# Designing a minibinder for holo-[acyl-carrier-protein] synthase

The target is bacterial holo-[acyl-carrier-protein] synthase.

Target sequence: MIVGIGIDIVNIKRFRKKIDENPSLLKRVLTQKEIEIFKEFHDPVPHYAGRFALKEAIIKAAKERLNIKGFKDIEILKESDGSPILVKPTNCKLHISLSHEDDFVVAVAVLEE

Starting binder: QISQITASMILNGIQDDLVDALEVLTKGFSKKQKERLKEAYSKITDELWDKIENGETENYEKDFLDYIKKVGEAYLEVKKSKENQ

This is the structural model for those sequences.
């Protein structure tokens, strides 16, 4: 049974400016592992924006159900095919999806019970 | 009343709005003025992030209002400095 849905969109150009103006923001939202998996990419910023969007969507979908206290309580790594995989939190049925088009990244999270 | 994670999401969203607002408001700034504002803005923003993350806030609404006021004051101070070059 679906008990929560969350959607979020991030403008990549604005996100670049936001990180440039306050560089510590990445480490406040992303785990060290999340930063490291994209650090060596030609352009990691759209991927970081996607993780911000996914975390926002997950928090909206979960509300109070998953005892999420901070952004770094959520960790989303990638599989060998590049698809996102949720590694924290663990005691839940969260389905996540991410789409990138032009200047935008869209994230969806669905919580099942 | 609002949770630490909710406050974090709100601050993240305020930073989106401030990127847009400050881009417009600083259009006439010199490169040096933009660098000074960036440094002050980043410091003020990090102070609020630290408060939220350490659980040191007792009234988030007051802390957010104080934050916006500090950013506004930093903007005005940097704006006035153009008059002295």
């Amino acid at each position: 049974m679906i008990v929560g849905i969350g959607i979020d969109i991030v403008n990549i150009k604005r996100f670049r400016k936001k990180i440039d103006e306050n560089p510590s923001l990445l480490k406040r939202v992303l785990t060290q592992k999340e930063i490291e998996i994209f650090k060596e990419f030609h352009d990691p910023v759209p991927h970081y924006a996607g993780r911000f969007a996914l975390k926002e969507a997950i928090i909206k979908a979960a509300k109070e159900r998953l005892n999420i206290k901070g952004f770094k309580d959520i960790e989303i790594l990638k599989e060998s095919d590049g698809s996102p995989i949720l590694v924290k939190p663990t005691n839940c049925k969260l389905h996540i999806s991410l789409s990138h088009e032009d200047d935008f990244v869209v994230a969806v999270a669905v919580l099942e019970e | 009343q609002i949770s630490q994670i909710t406050a974090s999401m709100i601050l993240n969203g305020i930073q989106d709005d401030l990127v847009d607002a400050l881009e417009v408001l600083t259009k006439g700034f010199s490169k040096k003025q933009k660098e000074r504002l960036k440094e002050a803005y980043s410091k003020i923003t990090d102070e609020l992030w630290d408060k939220i993350e350490n659980g040191e806030t007792e009234n988030y609404e007051k802390d957010f209002l104080d934050y916006i006021k500090k950013v506004g004051e930093a903007y005005l101070e940097v704006k006035k400095s153009k008059e002295n070059q």

All structures and outcomes here come from computation, not from experiment.

## D50N/E53R

Q: D50 and E53, on the binder's second helix, both form salt bridges with target R28. What happens when one becomes neutral and the other positive?

A: Predicted binding is greatly reduced, and no reliable pose emerges. The likely cause is lost attraction to R28, compounded by repulsion between arginines.

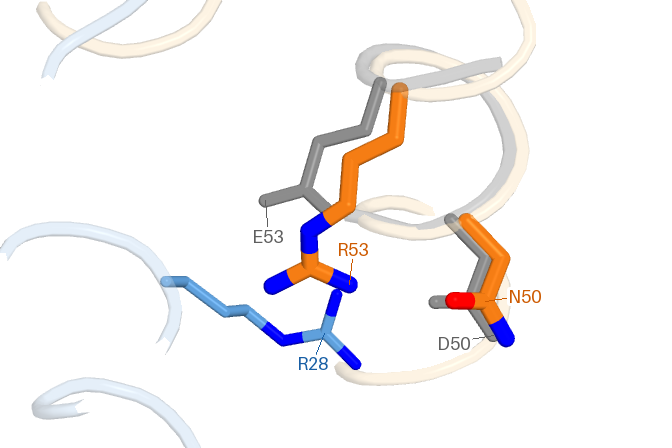
D50N/E53R overlaid on the earlier pose near target R28, with old side chains gray, new ones orange and target residues blue. Dashes in these pictures mark polar contacts in a single prediction; the text goes by what most predictions agree on, which may be fewer bonds.

## I5D/T45H

Q: Binder I5, on the first helix, nestles against target I59, K69, G70 and F71, while binder T45 meets target N22. How do aspartate and histidine compare?

A: The calculation strongly disfavors them and cannot place the binder reliably. A charge in the hydrophobic patch is probably costly, though histidine may contribute.

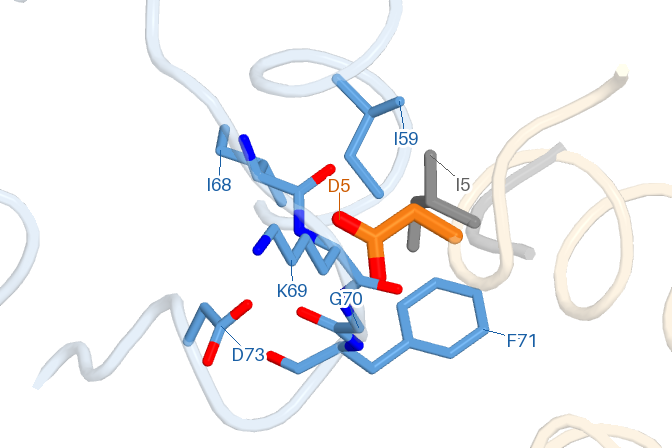
I5D overlaid on the earlier pose near target I59, K69 and F71.

## Q15Y/D50L

Q: Binder Q15 touches target K18 and L25 and hydrogen-bonds to N22; binder D50 pairs with target R28. What do tyrosine and leucine do?

A: By the model, this design is far less likely to bind. Its pose is uncertain, but either substitution could remove a useful polar interaction.

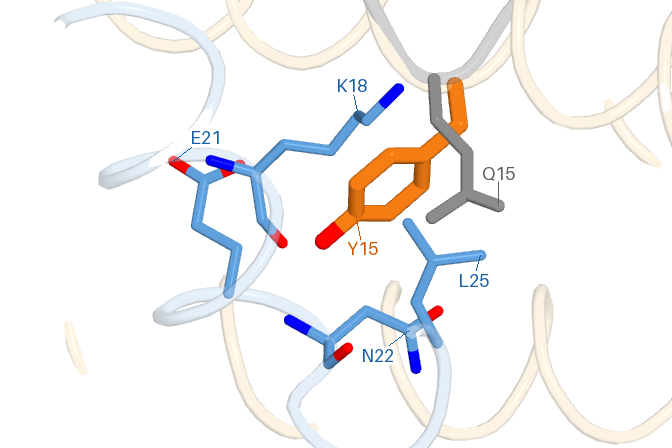
Q15Y overlaid on the earlier pose near target K18, N22 and L25.

## Q4N/D46E

Q: Binder Q4 grazes target K69, and binder D46 bonds with target N22, S24 and R28. What if only their lengths change?

A: The modelled interface deteriorates sharply. E46 keeps the same partners, but target N22 loses its hydrogen bond to binder Q15 and its contact with binder T45. The longer acid may displace its neighbors.

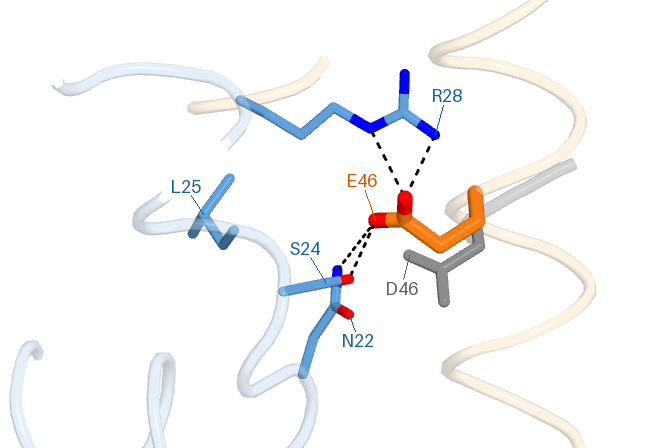
D46E beside target N22, S24 and R28.

## I5V/D20R

Q: Binder I5 sits against target I59 and F71, and binder D20 forms a salt bridge with target R14. What follows from shortening the first and reversing the second's charge?

A: A much weaker binder is expected, with no dependable pose. Looser packing, repulsion from R14 or both could be responsible.

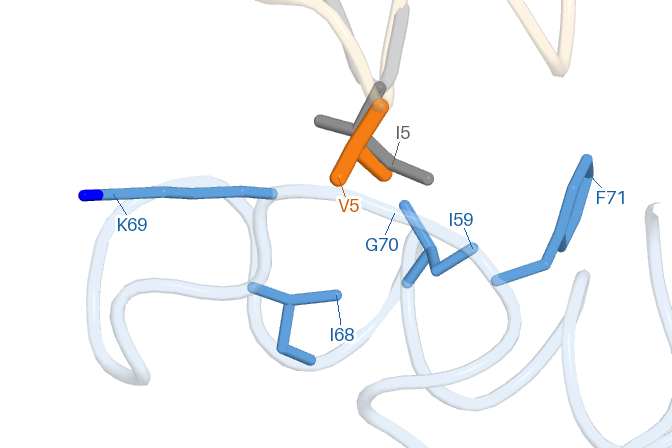
I5V overlaid on the earlier pose near target I59, I68 and F71.

## V19E

Q: Binder V19, on the first helix, rests against target R14, K17 and K18. How does glutamate fare among these positive residues?

A: Predicted binding falls steeply, and the pose is unresolved. Valine probably fits against the hydrocarbon stems of these side chains, where a charge would be poorly hydrated.

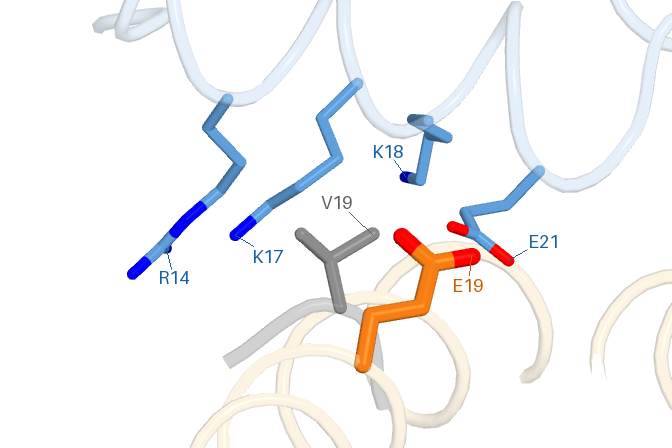
V19E among target R14, K17, K18 and E21.

## M9W

Q: Binder M9 lies among target E56, I59, K60 and F71. What does tryptophan change?

A: Predicted binding is essentially unchanged, so the starting binder remains the best design so far. W9 trades methionine's packing for a hydrogen bond to E56. New packing of binder N12 on target F71, and binder E23 on target K17, may help compensate.

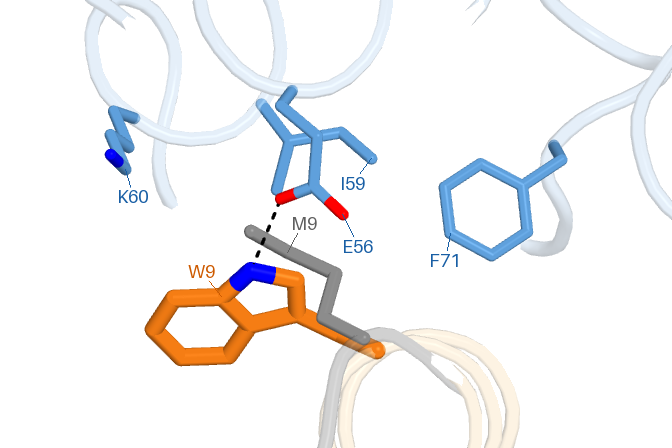
M9W among target E56, I59, K60 and F71.

## N12T

Q: Binder N12, on the first helix, hydrogen-bonds to target K18 and E56. How does threonine compare?

A: The modelled interface improves, and N12T is carried forward. T12 keeps the backbone hydrogen bond to K18 but exchanges the side-chain bonds for packing against target F52 and F71. Its methyl group seems to suit these rings better than an amide does.

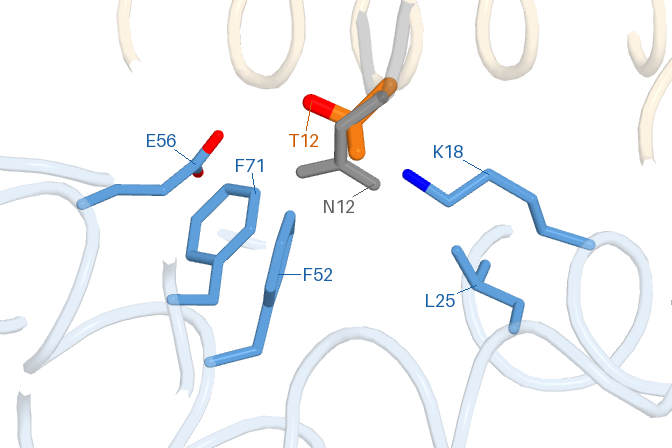
N12T near target K18, F52, E56 and F71.

## V24I

Q: Binder V24 has no lasting contact with the target. Does isoleucine make a difference?

A: Predicted binding is reduced relative to the N12T design. I24 also stays clear of the target, so the contacts do not explain this.

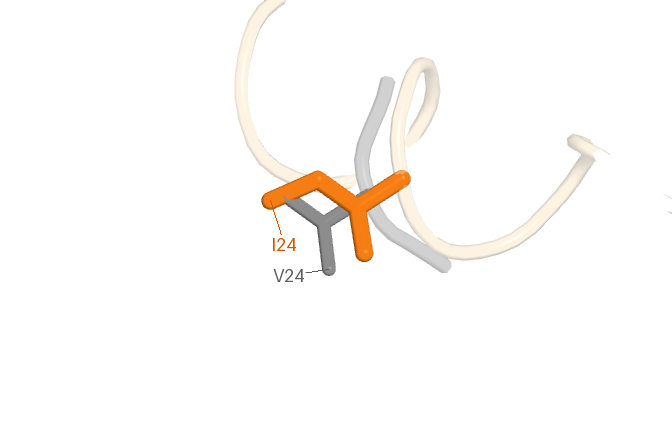
V24I, with no target residue near enough to draw.

## V19W

Q: In the best design so far, binder V19 leans on target K17 and K18. What about a large aromatic side chain?

A: It is heavily disfavored by the calculation. W19 instead touches and hydrogen-bonds to target E21, and binder K38 loses its bond to the backbone of target D20. The ring may be too bulky for valine's place.

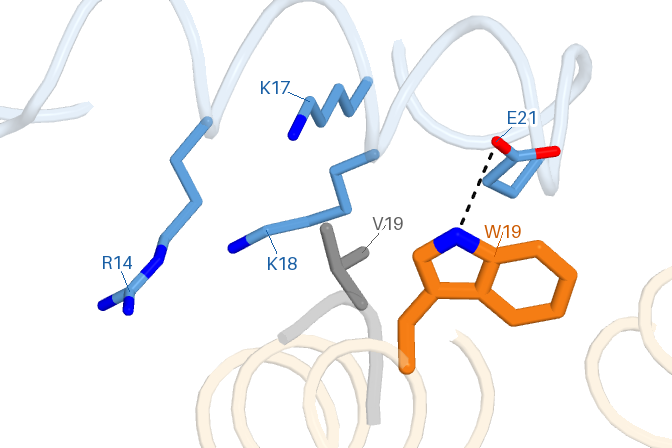
V19W near target K17, K18 and E21.

## Q4I/S8L

Q: Early in the first helix, binder Q4 brushes target K69 and binder S8 rests on target F71. What if both become hydrophobic?

A: Predicted binding improves, and both substitutions join N12T in the best design so far. I4 and L8 only graze those partners. Binder W49 gains contact with target V29, while binder I5 loses a backbone hydrogen bond to K69. The binder may settle differently, but neither substitution can be credited alone.

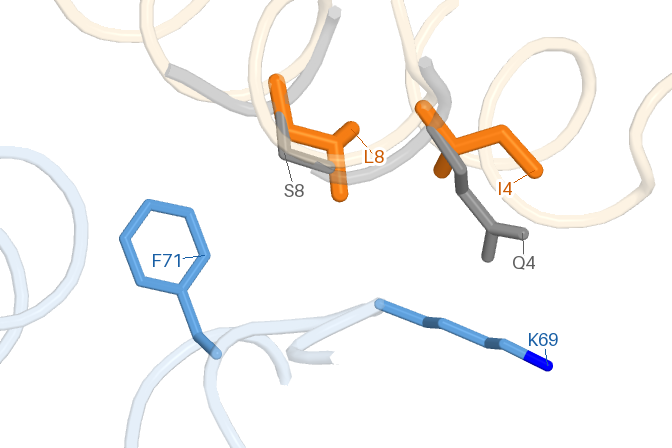
Q4I/S8L beside target K69 and F71.

## S42F

Q: Binder S42, on the second helix, hydrogen-bonds to target N22. What does phenylalanine do here?

A: The design is less likely to bind, by the model. F42 contacts target N22, P23 and S24, but serine's bond disappears, as do the Q15 hydrogen bond and T45 packing that the binder offered N22. Added bulk apparently disrupts this network, outweighing packing gained elsewhere.

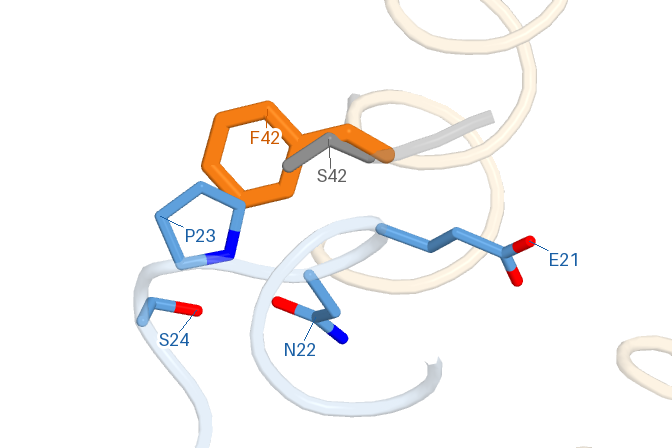
S42F beside target N22, P23 and S24.

## I4Q/V19Q

Q: Binder I4 skims target K69, and binder V19 lies against target K17 and K18. What happens with glutamine at both positions?

A: A weaker binder is expected. Q4 hydrogen-bonds to the target backbone at K69, and Q19 does so at R14 and K18. However, binder D20 and E23 lose packing and binder K38 loses its hydrogen bond, which may cost more than the new bonds supply.

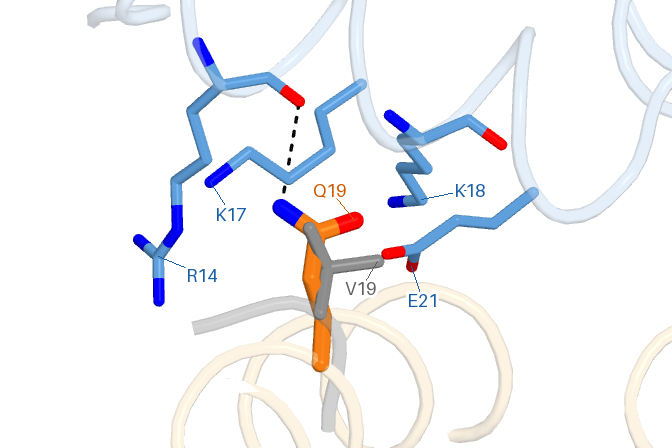
V19Q among target R14, K17, K18 and E21.

## S42M

Q: How does flexible methionine compare with binder S42 and its hydrogen bond to target N22?

A: The modelled interface deteriorates. M42 touches target N22 and P23, but N22 loses the same interactions as with phenylalanine. This suggests that the site suits a small polar residue.

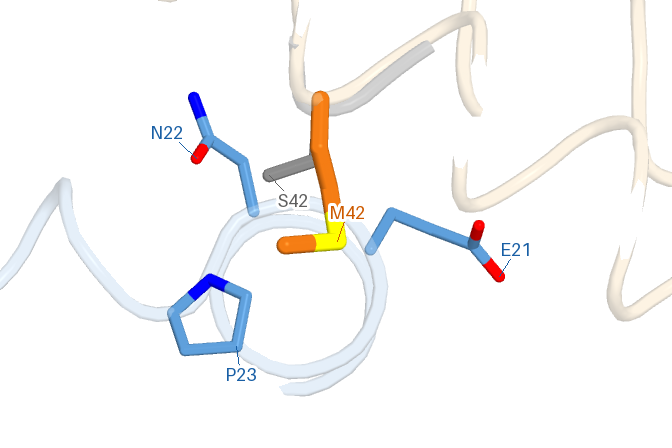
S42M beside target E21, N22 and P23.

## M9N

Q: Binder M9 contacts target E56, I59, K60 and F71. What results from a shorter, polar asparagine?

A: Predicted binding is reduced. N9 only just reaches E56, I59 and F71, and probably leaves unfilled the space methionine occupied.

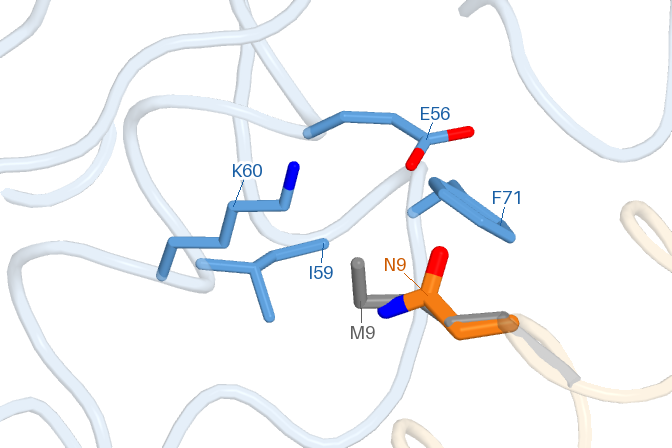
M9N near target E56, I59, K60 and F71.

## E23Y/K38Y

Q: Binder E23 forms a salt bridge with target K17; binder K38 bonds to the backbone of target D20 and touches target E21. What if both become tyrosine?

A: The calculation shows no clear preference, and the pair is not kept. Both polar interactions vanish, though Y38 still touches E21. They may be dispensable, or offset by new packing of binder V19 against target R14.

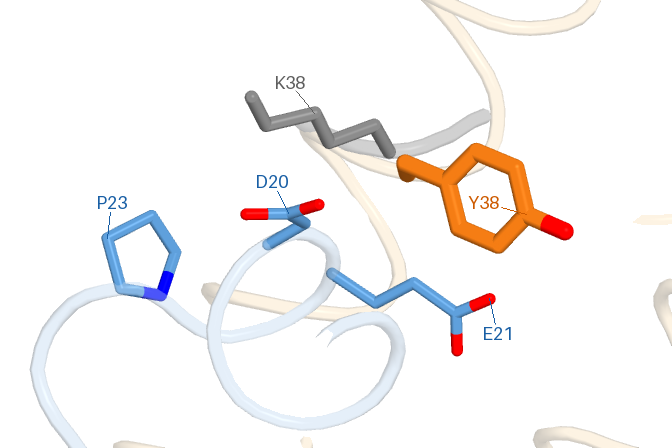
K38Y near target D20, E21 and P23.

## Q15E/L65K

Q: Binder Q15 touches target K18 and hydrogen-bonds to N22, while L65, on the binder's third helix, makes no stable target contact. What does charging both do?

A: Predicted binding is much reduced. E15 makes only glancing contacts, and binder T45 and W49 lose touch with target N22 and V29, respectively. Glutamate lacks glutamine's hydrogen-bond donor, which may matter, but K65 could also disturb the binder's fold.

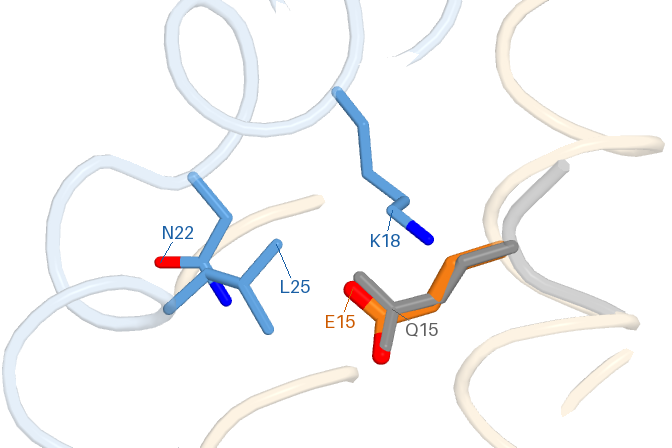
Q15E near target K18, N22 and L25.

## What the target wants from a binder

The best design overall carries Q4I/S8L/N12T. It has a confidently modelled interface and is expected to bind more strongly than the starting binder.

Final sequence: QISIITALMILTGIQDDLVDALEVLTKGFSKKQKERLKEAYSKITDELWDKIENGETENYEKDFLDYIKKVGEAYLEVKKSKENQ

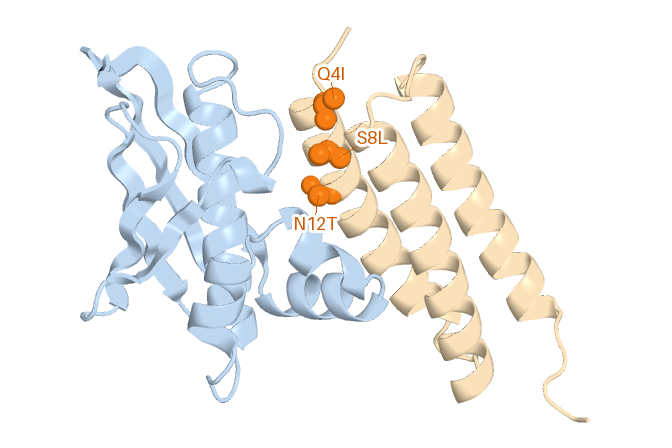
The final complex, with the target pale blue, the binder pale orange and the Q4I/S8L/N12T side chains as orange spheres.

The predictions favor nonpolar packing around target F71, supplied by binder I5, M9, T12 and W49. Threonine is preferred to asparagine at position 12, and position 9 accepts methionine or tryptophan better than asparagine. I4 and L8 are favored as a pair.

Around target N22, the predictions favor a closely fitted polar network of binder Q15, S42, T45 and D46. They also appear to favor acids facing the target's arginines: binder D20 at R14, and binder D46, D50 and E53 at R28. Of these positions, only 42 was changed alone.

The calculations argue against bulk at binder position 42, against replacing V19 with a charged or large residue, and probably against a charge at position 5 or positive residues opposite those arginines. New contacts are not reliably favored when they come at the expense of neighboring ones.